The target is AGAMOUS-like 42 from Pentapetalae, possibly just one domain of it, and the binder is an antibody Fv. All structures and effects on binding described here are computed, not measured.

Target sequence: MVRGKIEMKKIENATSRQVTFSKRRNGLLKKAYELSVLCDAQLSLIIFSQRGRLYEFSSSDMQKTIERYRKYTKDHETSNHDSQIHLQEAIGTRNCFLFSRRASRNR

Starting design: VH: QVQLQQWGAGLLKPSETLSLTCAVYGVSISSYIWYWIRQPPGKGLEWIGEIDRSGSPLYNPSLKSRVTISVDTSKNQFSLKLSSVTAADTAVYYCARESTDYRYGGYIYIDIWGQGTMVTVSS VL: DIQMTQSPSSLSASVGDRVTITCRASQSIFKYLNWYQQKPGKAPKLLIYAAYRLQSGVPSRFSGSGSGTDFTLTISSLQPEDFATYYCQQVFDEPFTFGQGTKLEIK

A model of the two together, with the target as the first chain:
């Protein structure tokens, strides 16, 4: 890591920012590829530029990696309906339950 | 269905400014990124530049500061101006839409082209 | 700028032939490569995006392969309507550059 000469703040000059973005994005995509091949890692990378352009990499199908993430998170999640009720004590708890069910179905 | 119709003067003298307009039908111009692309007779394609959803342009460095792409959202149109033309600017000019498949959103392509406008720069 | 070099510049083939056109990028573009078909007097038509994904409505005899710098368009059994000029395009970094084209002629 180089230090002292590089401030970690937004590059204000738009041309310099774009050049840096392109170089850093390319390097990140390359490292993602190398990690997936050299270490047999399953990974996906999603980048949105400032202009809103999407760059992606996936070692397998992007949807399979997303599904694996969802499954892993669900398997390690403690289902804790009571904790949600306690966090909502001041708001009339019946409405919070309805919002919670509606939000879950939107996924 | 989405359609692009383009127009502008097809015959120019050297040093004049090329001016083309592309009208977008069937979708809001603010929903997509739009390109100008040209093709000299019998030759390949050159990307001139784009205008994004916020009306911000980006240009091919090879055309330097001679190019201006702008949008008129009230008319659902975008335009190309290329100043100080020479014979080297003789080409068919296309407007085009950038699109993607929602399942693979980072992989963009051109799905709709205008019919093309032949622009000839005579000496 | 990323240069795209197509090979061959032109070729002649017979109906029923298997045809292969190649495209090489001057640097890695991962899978950010499109193939277009253009007939005389017409705008180009998209065939393949993301190096290998067939656009809706394009016949299955067209296929694409490759990643990184080397890409191939294959027509498995050439039909009369396939005689056209073919272009690759990189969409990894602006300006989005095209190959010089490959003209495919009968016989």
């Amino acid at each position: 890591m180089v230090r002292g000469k590089i401030e970690m703040k937004k590059i204000e000059n738009a041309t310099s920012r774009q050049v840096t973005f392109s170089k850093r994005r390319n390097g990140l995509l390359k490292k993602a590829y190398e990690l997936s091949v050299l270490c047999d890692a399953q990974l996906s990378l999603i980048i949105f530029s400032q202009r809103g352009r999407l760059y992606e990499f996936s070692s397998s199908d992007m949807q399979k990696t997303i599904e694996r993430y969802r499954k892993y998170t669900k398997d390690h999640e403690t289902s804790n309906h009571d904790s949600q009720i306690h966090l909502q004590e001041a708001i009339g708890t019946r409405n919070c339950f309805l919002f919670s069910r509606r939000a879950s179905r939107n996924r | 269905q989405v359609q692009l119709q383009q127009w502008g003067a097809g015959l120019l003298k050297p040093s004049e400014t090329l001016s083309l307009t592309c009208a977008v039908y069937g979708v809001s111009i603010s929903s997509y990124i739009w390109y100008w692309i040209r093709q000299p007779p019998g030759k390949g394609l050159e990307w001139i530049g784009e205008i994004d959803r916020s009306g911000s342009p980006l240009y091919n460095p090879s055309l330097k500061s001679r190019v201006t792409i702008s949008v008129d959202t009230s008319k659902n149109q975008f335009s190309l101006k290329l100043s100080s033309v020479t014979a080297a600017d003789t080409a068919v000019y296309y407007c085009a839409r950038e699109s993607t498949d929602y399942r693979y959103g980072g992989y963009i392509y051109i799905d709709i082209w205008g019919q093309g406008t032949m622009v000839t720069v005579s000496s | 700028d990323i240069q795209m070099t197509q090979s061959p510049s032109s070729l002649s083939a017979s109906v029923g032939d298997r045809v292969t056109i190649t495209c090489r990028a001057s640097q890695s573009i991962f899978k950010y490569l499109n193939w277009y078909q253009q007939k005389p007097g017409k705008a180009p038509k998209l065939l393949i995006y993301a190096a290998y994904r067939l656009q809706s409505g394009v016949p299955s005899r067209f296929s694409g392969s490759g990643s990184g710098t080397d890409f191939t368009l294959t027509i498995s059994s050439l039909q009369p309507e396939d005689f056209a000029t073919y272009y690759c395009q990189q969409v990894f970094d602006e300006p989005f550059t095209f190959g010089q084209g490959t003209k495919l002629e009968i016989k």

Heavy and light chain residues carry the prefixes H: and L:, numbered sequentially along each chain. Residues without a prefix belong to the target.

The starting design spans a helix, a loop and a strand of the target. On the helix, L:Phe30 lies against Leu29 and Lys30, L:Phe92 covers Arg25, Asn26 and Leu29, and L:Asp93 forms a salt bridge with Arg25. In the loop, Arg51 pairs with H:Glu50 and H:Asp52 and rests against H:Leu58. On the strand, Arg53 meets L:Phe96 and forms salt bridges with H:Glu50, H:Glu98 and L:Glu94. Further along, L:Tyr32 touches Tyr55, H:Tyr107 touches Glu56, and both L:Tyr32 and H:Gly106 hydrogen bond to Glu56.

What happens with threonine in place of L:Asp93, the CDR-L3 residue that forms a salt bridge with Arg25?

Result: Predicted binding is about the same, and the starting design stays. Threonine hydrogen bonds to Arg25 and Asn26, while H:Leu58 reaches Gln18 and L:Phe30 leaves Lys30. Neutral hydrogen bonds appear able to replace the charge pair.

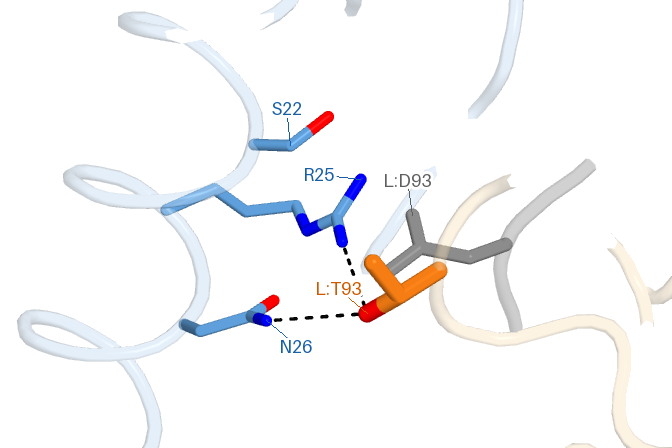
Threonine in place of L:Asp93 near target Ser22, Arg25 and Asn26, with the old side chain gray, the new one orange and the target's residues blue. The close-ups each come from a single predicted structure, whose polar contacts are dashed; the discussion ignores those that don't recur across predictions.

How does the design fare with proline in place of H:Ile108, which only grazes Arg53 from CDR-H3?

Result: It scores level with the start and is not kept. Proline makes no lasting target contact. Elsewhere, H:Leu58 and L:Glu94 reach Gln18, H:Glu50 settles against Arg51, and L:Phe30 loses Lys30. Isoleucine probably contributes little in this arrangement.

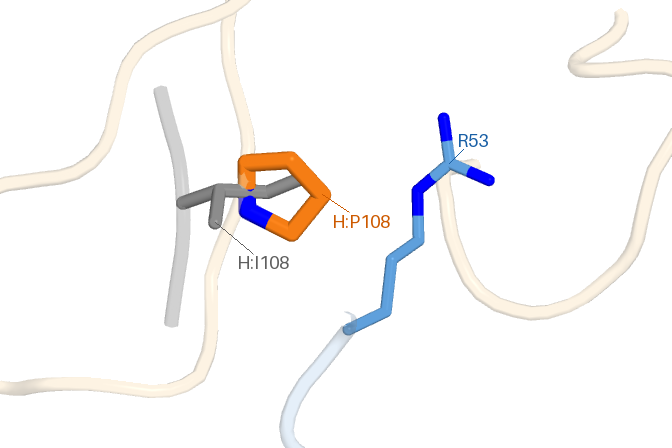
Proline in place of H:Ile108, with target Arg53.

What comes of leucine in place of H:Gly105, a CDR-H3 residue that brushes Leu54 and Glu56?

Result: The mutation is disfavored by the calculation. Leucine brushes the same residues, so the contacts do not explain the loss. The loop may need glycine's backbone freedom.

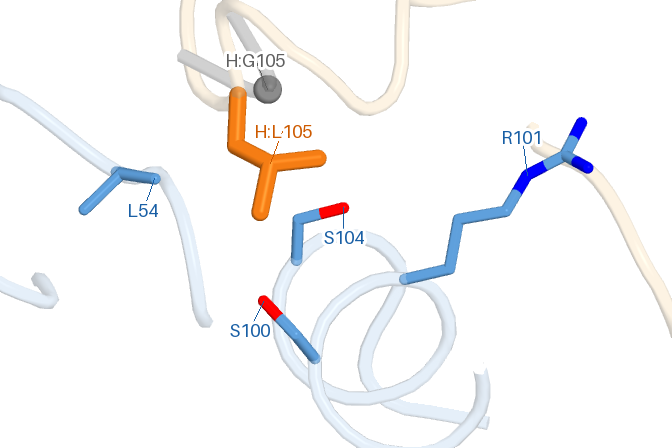
Leucine in place of H:Gly105 near target Leu54, Ser100, Arg101 and Ser104, with the old binder overlaid on the new pose.

Next door, H:Gly106 hydrogen bonds to Glu56 through its backbone. What does alanine in its place do?

Result: The calculation has no real preference, so glycine stays. The binder shifts, and alanine lies against Leu54 and Glu56. Contact from the small methyl group may offset the missing hydrogen bond.

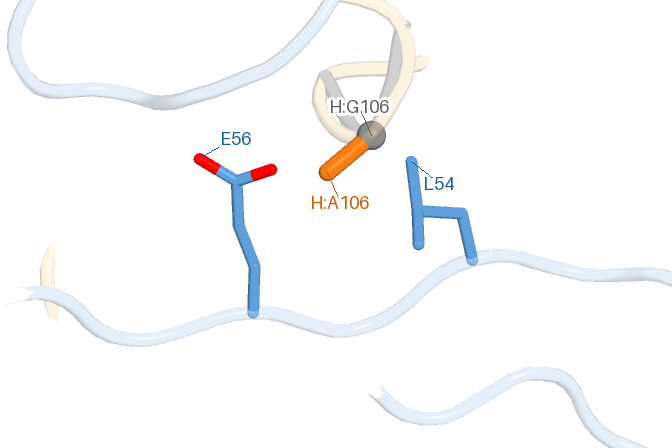
Alanine in place of H:Gly106 near target Leu54 and Glu56, with the old binder overlaid on the new pose.

And with threonine in place of H:Gly106, that same backbone partner of Glu56?

Result: This variant is predicted to bind more weakly. Threonine touches Leu54 but gives up Glu56, and L:Phe30 loses Lys30, though H:Leu58 and L:Glu94 gain Gln18. A branched side chain is probably too bulky this close to the strand.

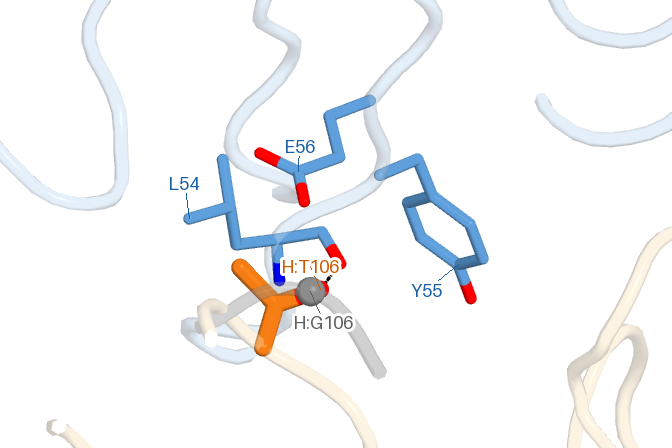
Threonine in place of H:Gly106, with target Leu54, Tyr55 and Glu56.

What is the effect of tyrosine in place of L:Phe92, the CDR-L3 ring covering Arg25, Asn26 and Leu29?

Result: Predicted binding hardly moves, and phenylalanine stays. Tyrosine keeps those contacts and adds hydrogen bonds with Arg25 and Asn26, while L:Phe30 reaches Phe57 and H:Leu58 reaches Gln18. The new bonds may only repay the cost of taking a hydroxyl out of water.

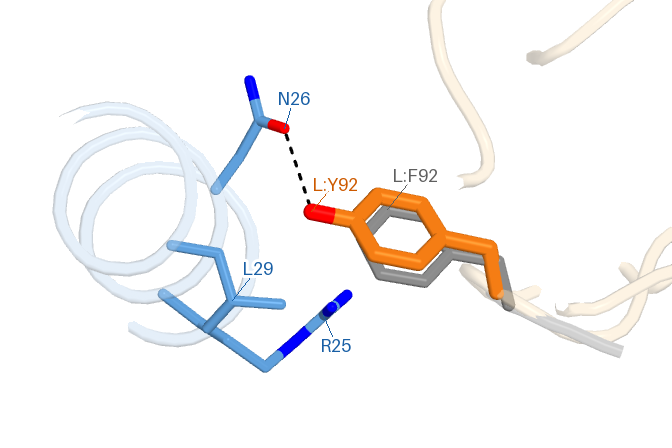
Tyrosine in place of L:Phe92, with target Arg25, Asn26 and Leu29.

In CDR-L1, L:Tyr32 touches Tyr55 and hydrogen bonds to the Glu56 backbone. How does phenylalanine do in its place?

Result: It scores below the best design so far. The ring has no stable target contact, and L:Phe30 slips off Lys30. Since only the hydroxyl is removed, its hydrogen bond likely holds the ring against the strand.

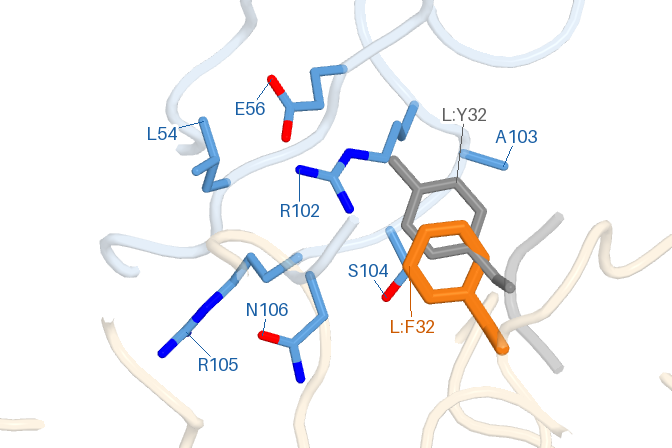
Phenylalanine in place of L:Tyr32, with target Leu54, Glu56 and Arg102 through Asn106.

What follows from lysine in place of L:Phe92, which lies over Arg25, Asn26 and Leu29?

Result: The calculation strongly disfavors it and cannot place the binder reliably. A positive charge is plausibly repelled by Arg25 and suits nonpolar Leu29 poorly.

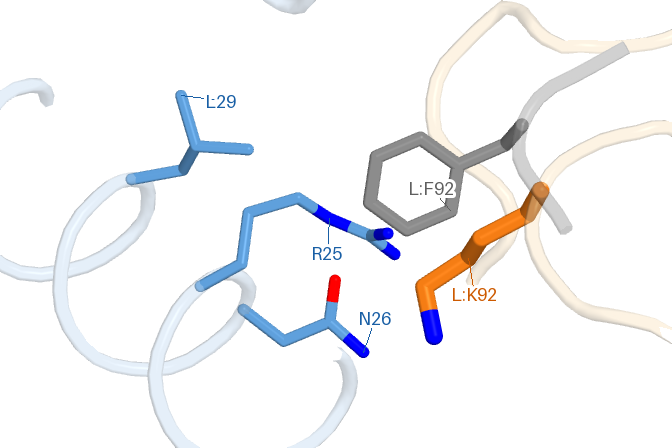
Lysine in place of L:Phe92, with target Arg25, Asn26 and Leu29.

What about serine in place of H:Ile33, a CDR-H1 residue at the fringe of Arg53?

Result: Predicted binding is stronger, and this becomes the best design so far. Serine has no persistent target contact, but the surroundings reorganize. Arg53 loses its salt bridges to H:Glu50 and H:Glu98, and gains contact with H:Ile108 and hydrogen bonds to the backbones of L:Val91 and L:Phe92. H:Asp52 also loosens its packing against Arg51. Removing bulk seems to let Arg53 settle against CDR-L3.

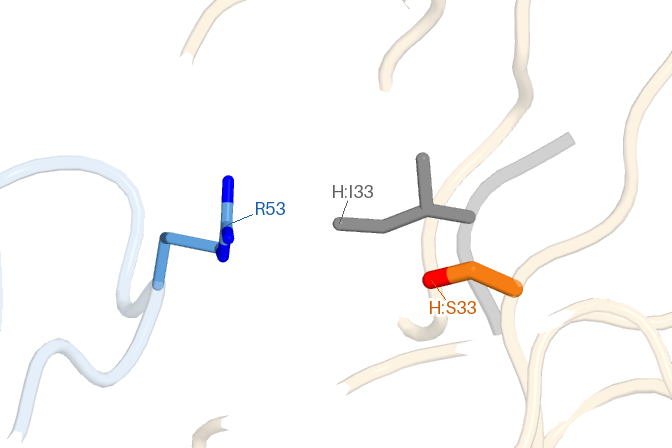
Serine in place of H:Ile33, with target Arg53.

With H:Ser33 carried forward, what happens with histidine in place of L:Tyr32, which still bonds to the Glu56 backbone?

Result: The variant is far inferior by the score. Histidine touches Tyr55 without making that bond, and the pose shifts. Hydrogen bonds from H:Ser56 to Arg51 and H:Gly105 to Glu56 vanish, while H:Glu50 and H:Glu98 return to Arg53. The shorter side chain probably cannot reach as tyrosine does.

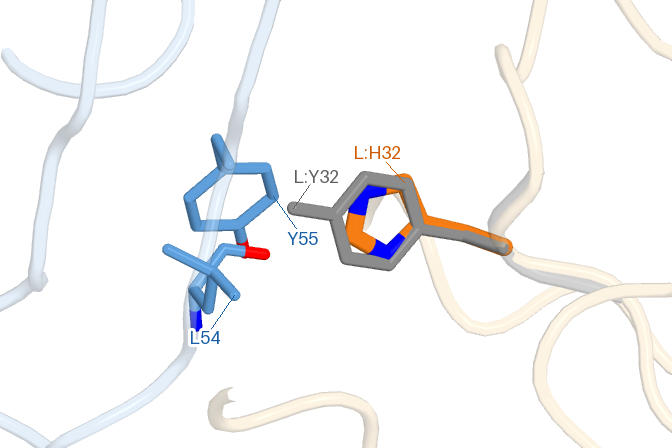
Histidine in place of L:Tyr32 near target Leu54 and Tyr55, with the old binder overlaid on the new pose.

What does glycine do in place of L:Phe30, the CDR-L1 ring resting on Leu29 and Lys30?

Result: Predicted binding is much weaker, and no dependable binding position emerges. The ring's nonpolar contact likely anchors the light chain on the helix, and glycine offers no substitute.

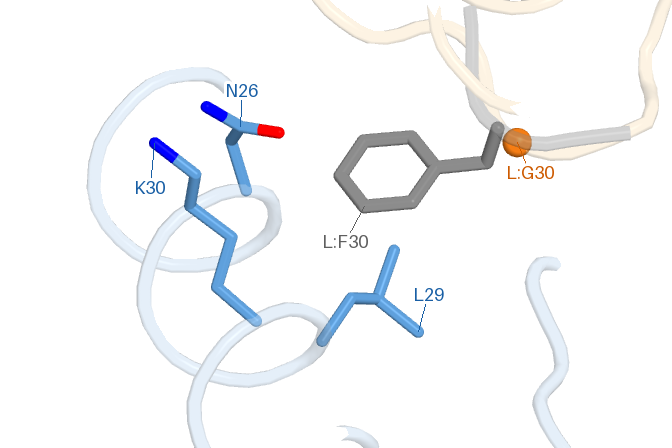
Glycine in place of L:Phe30, with target Asn26, Leu29 and Lys30.

H:Tyr102 in CDR-H3 makes no regular contact with the target. How does valine fare in its place?

Result: The two designs score about alike, and tyrosine stays. Valine also remains clear of the target, suggesting that this position matters little to the interface.

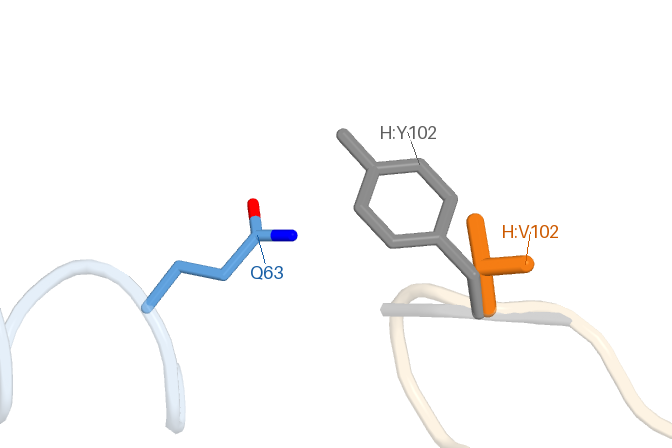
Valine in place of H:Tyr102, with target Gln63.

What comes of lysine in place of L:Tyr32, the partner of the Glu56 backbone?

Result: It scores far below the best design so far, with the binder's placement left uncertain. Lysine can donate hydrogen bonds, but it is flexible and brings positive charge to an arginine-rich surface. Together with phenylalanine and histidine, it suggests that the site needs a hydroxyl held at tyrosine's reach.

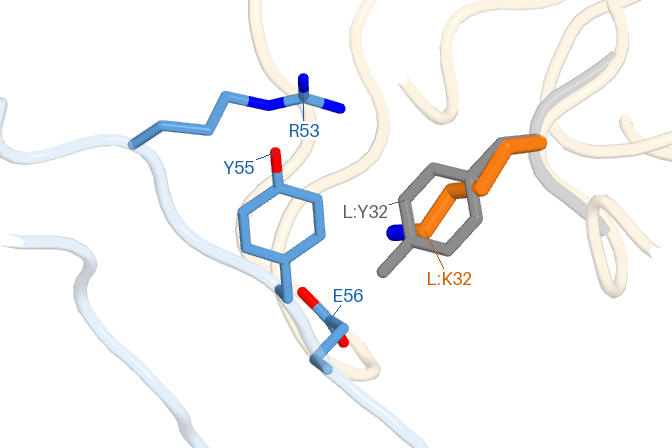
Lysine in place of L:Tyr32 near target Arg53, Tyr55 and Glu56, with the variant overlaid on the earlier design's pose.

What is the outcome of tyrosine in place of L:Phe30, which contacts Leu29 and Lys30?

Result: The design is predicted to bind more weakly. Tyrosine keeps Leu29 but loses Lys30, and backbone hydrogen bonds from H:Gly105 to Glu56 and L:Phe92 to Tyr55 disappear. The hydroxyl may displace the ring enough to disturb the fit along the strand.

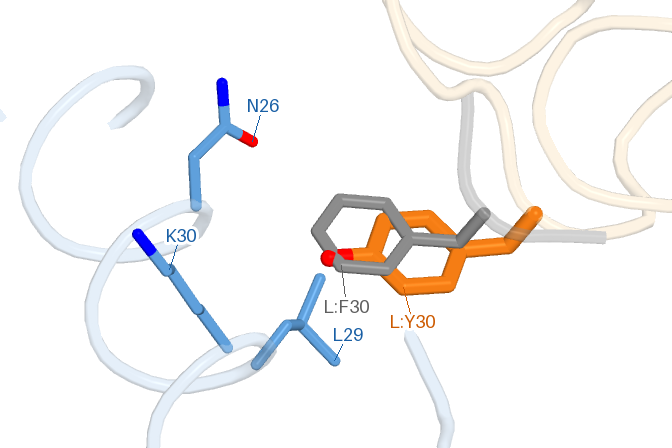
Tyrosine in place of L:Phe30, with target Asn26, Leu29 and Lys30.

How about arginine in place of H:Tyr104, a CDR-H3 residue in faint contact with Glu56?

Result: This is heavily disfavored by the calculation. Arginine forms no lasting pair with Glu56 or any other target residue, although L:Tyr32 regains Tyr55 and L:Glu94 pairs with Arg53. The contacts do not account for so large a drop. Tyrosine may support the loop's shape, or the added charge may be unwelcome.

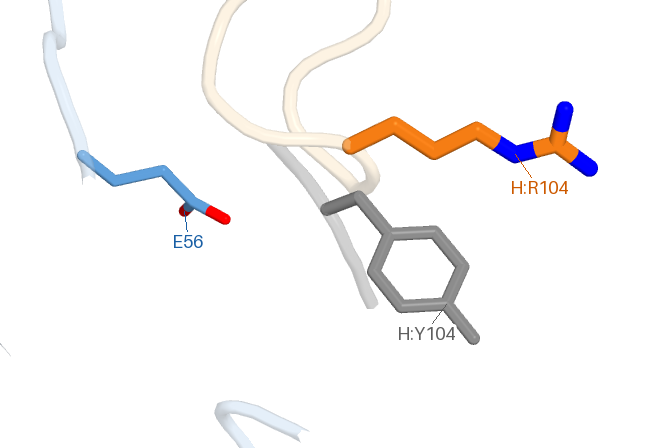
Arginine in place of H:Tyr104, with target Glu56.

L:Phe92 now touches Arg25, Asn26, Leu29 and Tyr55, and its backbone bonds to Arg53 and Tyr55. What does leucine do in its place?

Result: The variant is predicted to bind more tightly and becomes the best design so far. Leucine keeps contact with Arg25 and Tyr55 and the bond to Arg53, but gives up the rest. Lost contacts do not explain a gain, though a smaller nonpolar side chain may fit more easily between helix and strand.

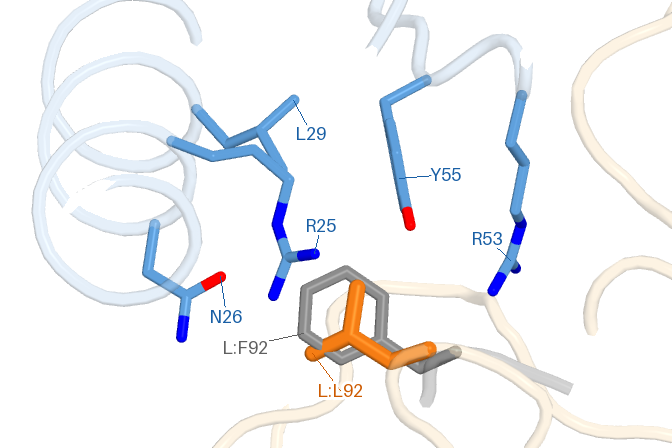
Leucine in place of L:Phe92, with target Arg25, Asn26, Leu29, Arg53 and Tyr55.

With H:Ser33 and L:Leu92 both present, what follows from proline in place of H:Gly106, whose backbone bonds to Glu56?

Result: Predicted binding is far weaker, so glycine stays. Proline presses against Leu54 and Glu56, while neighboring H:Gly105 and H:Tyr107 lose their hold on Glu56. Renewed salt bridges from H:Glu50 and H:Glu98 to Arg53, and a bond from L:Asp93 to Ser22, do not compensate. Proline is rigid and lacks an amide hydrogen, which likely disrupts the loop's pairing with the strand.

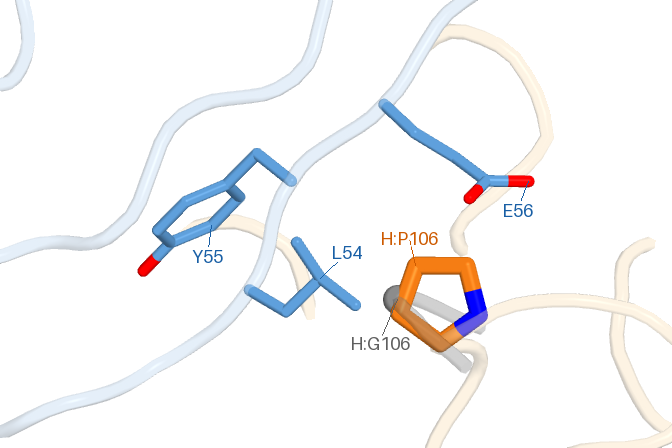
Proline in place of H:Gly106, with target Leu54, Tyr55 and Glu56.

The best design overall carries serine in place of H:Ile33 and leucine in place of L:Phe92. It scores far above the start, and its interface is modelled with confidence.

Final design: VH: QVQLQQWGAGLLKPSETLSLTCAVYGVSISSYSWYWIRQPPGKGLEWIGEIDRSGSPLYNPSLKSRVTISVDTSKNQFSLKLSSVTAADTAVYYCARESTDYRYGGYIYIDIWGQGTMVTVSS VL: DIQMTQSPSSLSASVGDRVTITCRASQSIFKYLNWYQQKPGKAPKLLIYAAYRLQSGVPSRFSGSGSGTDFTLTISSLQPEDFATYYCQQVLDEPFTFGQGTKLEIK

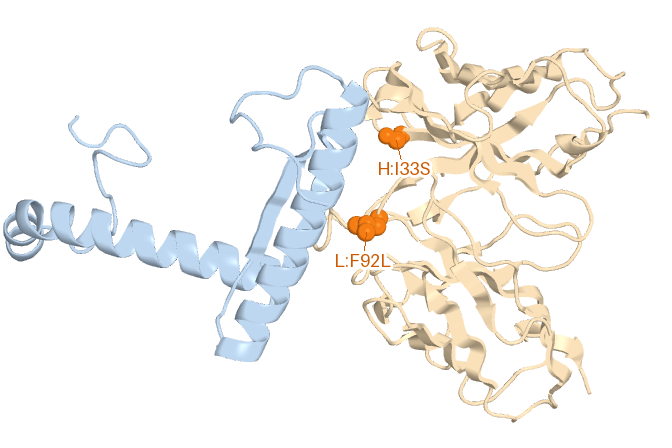
The whole final complex, with the target pale blue, the binder pale orange and the side chains that differ from the start as orange spheres.

So what does this target want from a binder? On the helix, the predictions favor nonpolar side chains: phenylalanine at L:30 against Asn26, Leu29 and Lys30, and leucine at L:92 between Arg25 and Tyr55. L:Asp93 pairs with Arg25, though threonine did as well in the starting design.

Along the strand, they favor hydrogen bonds around Glu56, made by L:Tyr32, H:Tyr107 and the backbones of H:Gly105 and H:Gly106. Position H:106 tolerates alanine but neither larger residue tried. A small residue at H:33 appears to leave Arg53 room to lie against H:Ile108 and L:Phe96 and bond to the backbones of L:Val91 and L:Leu92. Loop residue Arg51 is held by acidic H:Glu50 and H:Asp52, polar H:Ser56 and nonpolar H:Leu58, none of which was varied.

The predictions argue against positive charge at L:32, L:92 or H:104, bulk or rigidity at H:105 and H:106, and each replacement tried for L:Phe30 and L:Tyr32. Extra salt bridges to Arg53 are no sign of progress, since they reappear in some of the most disfavored variants.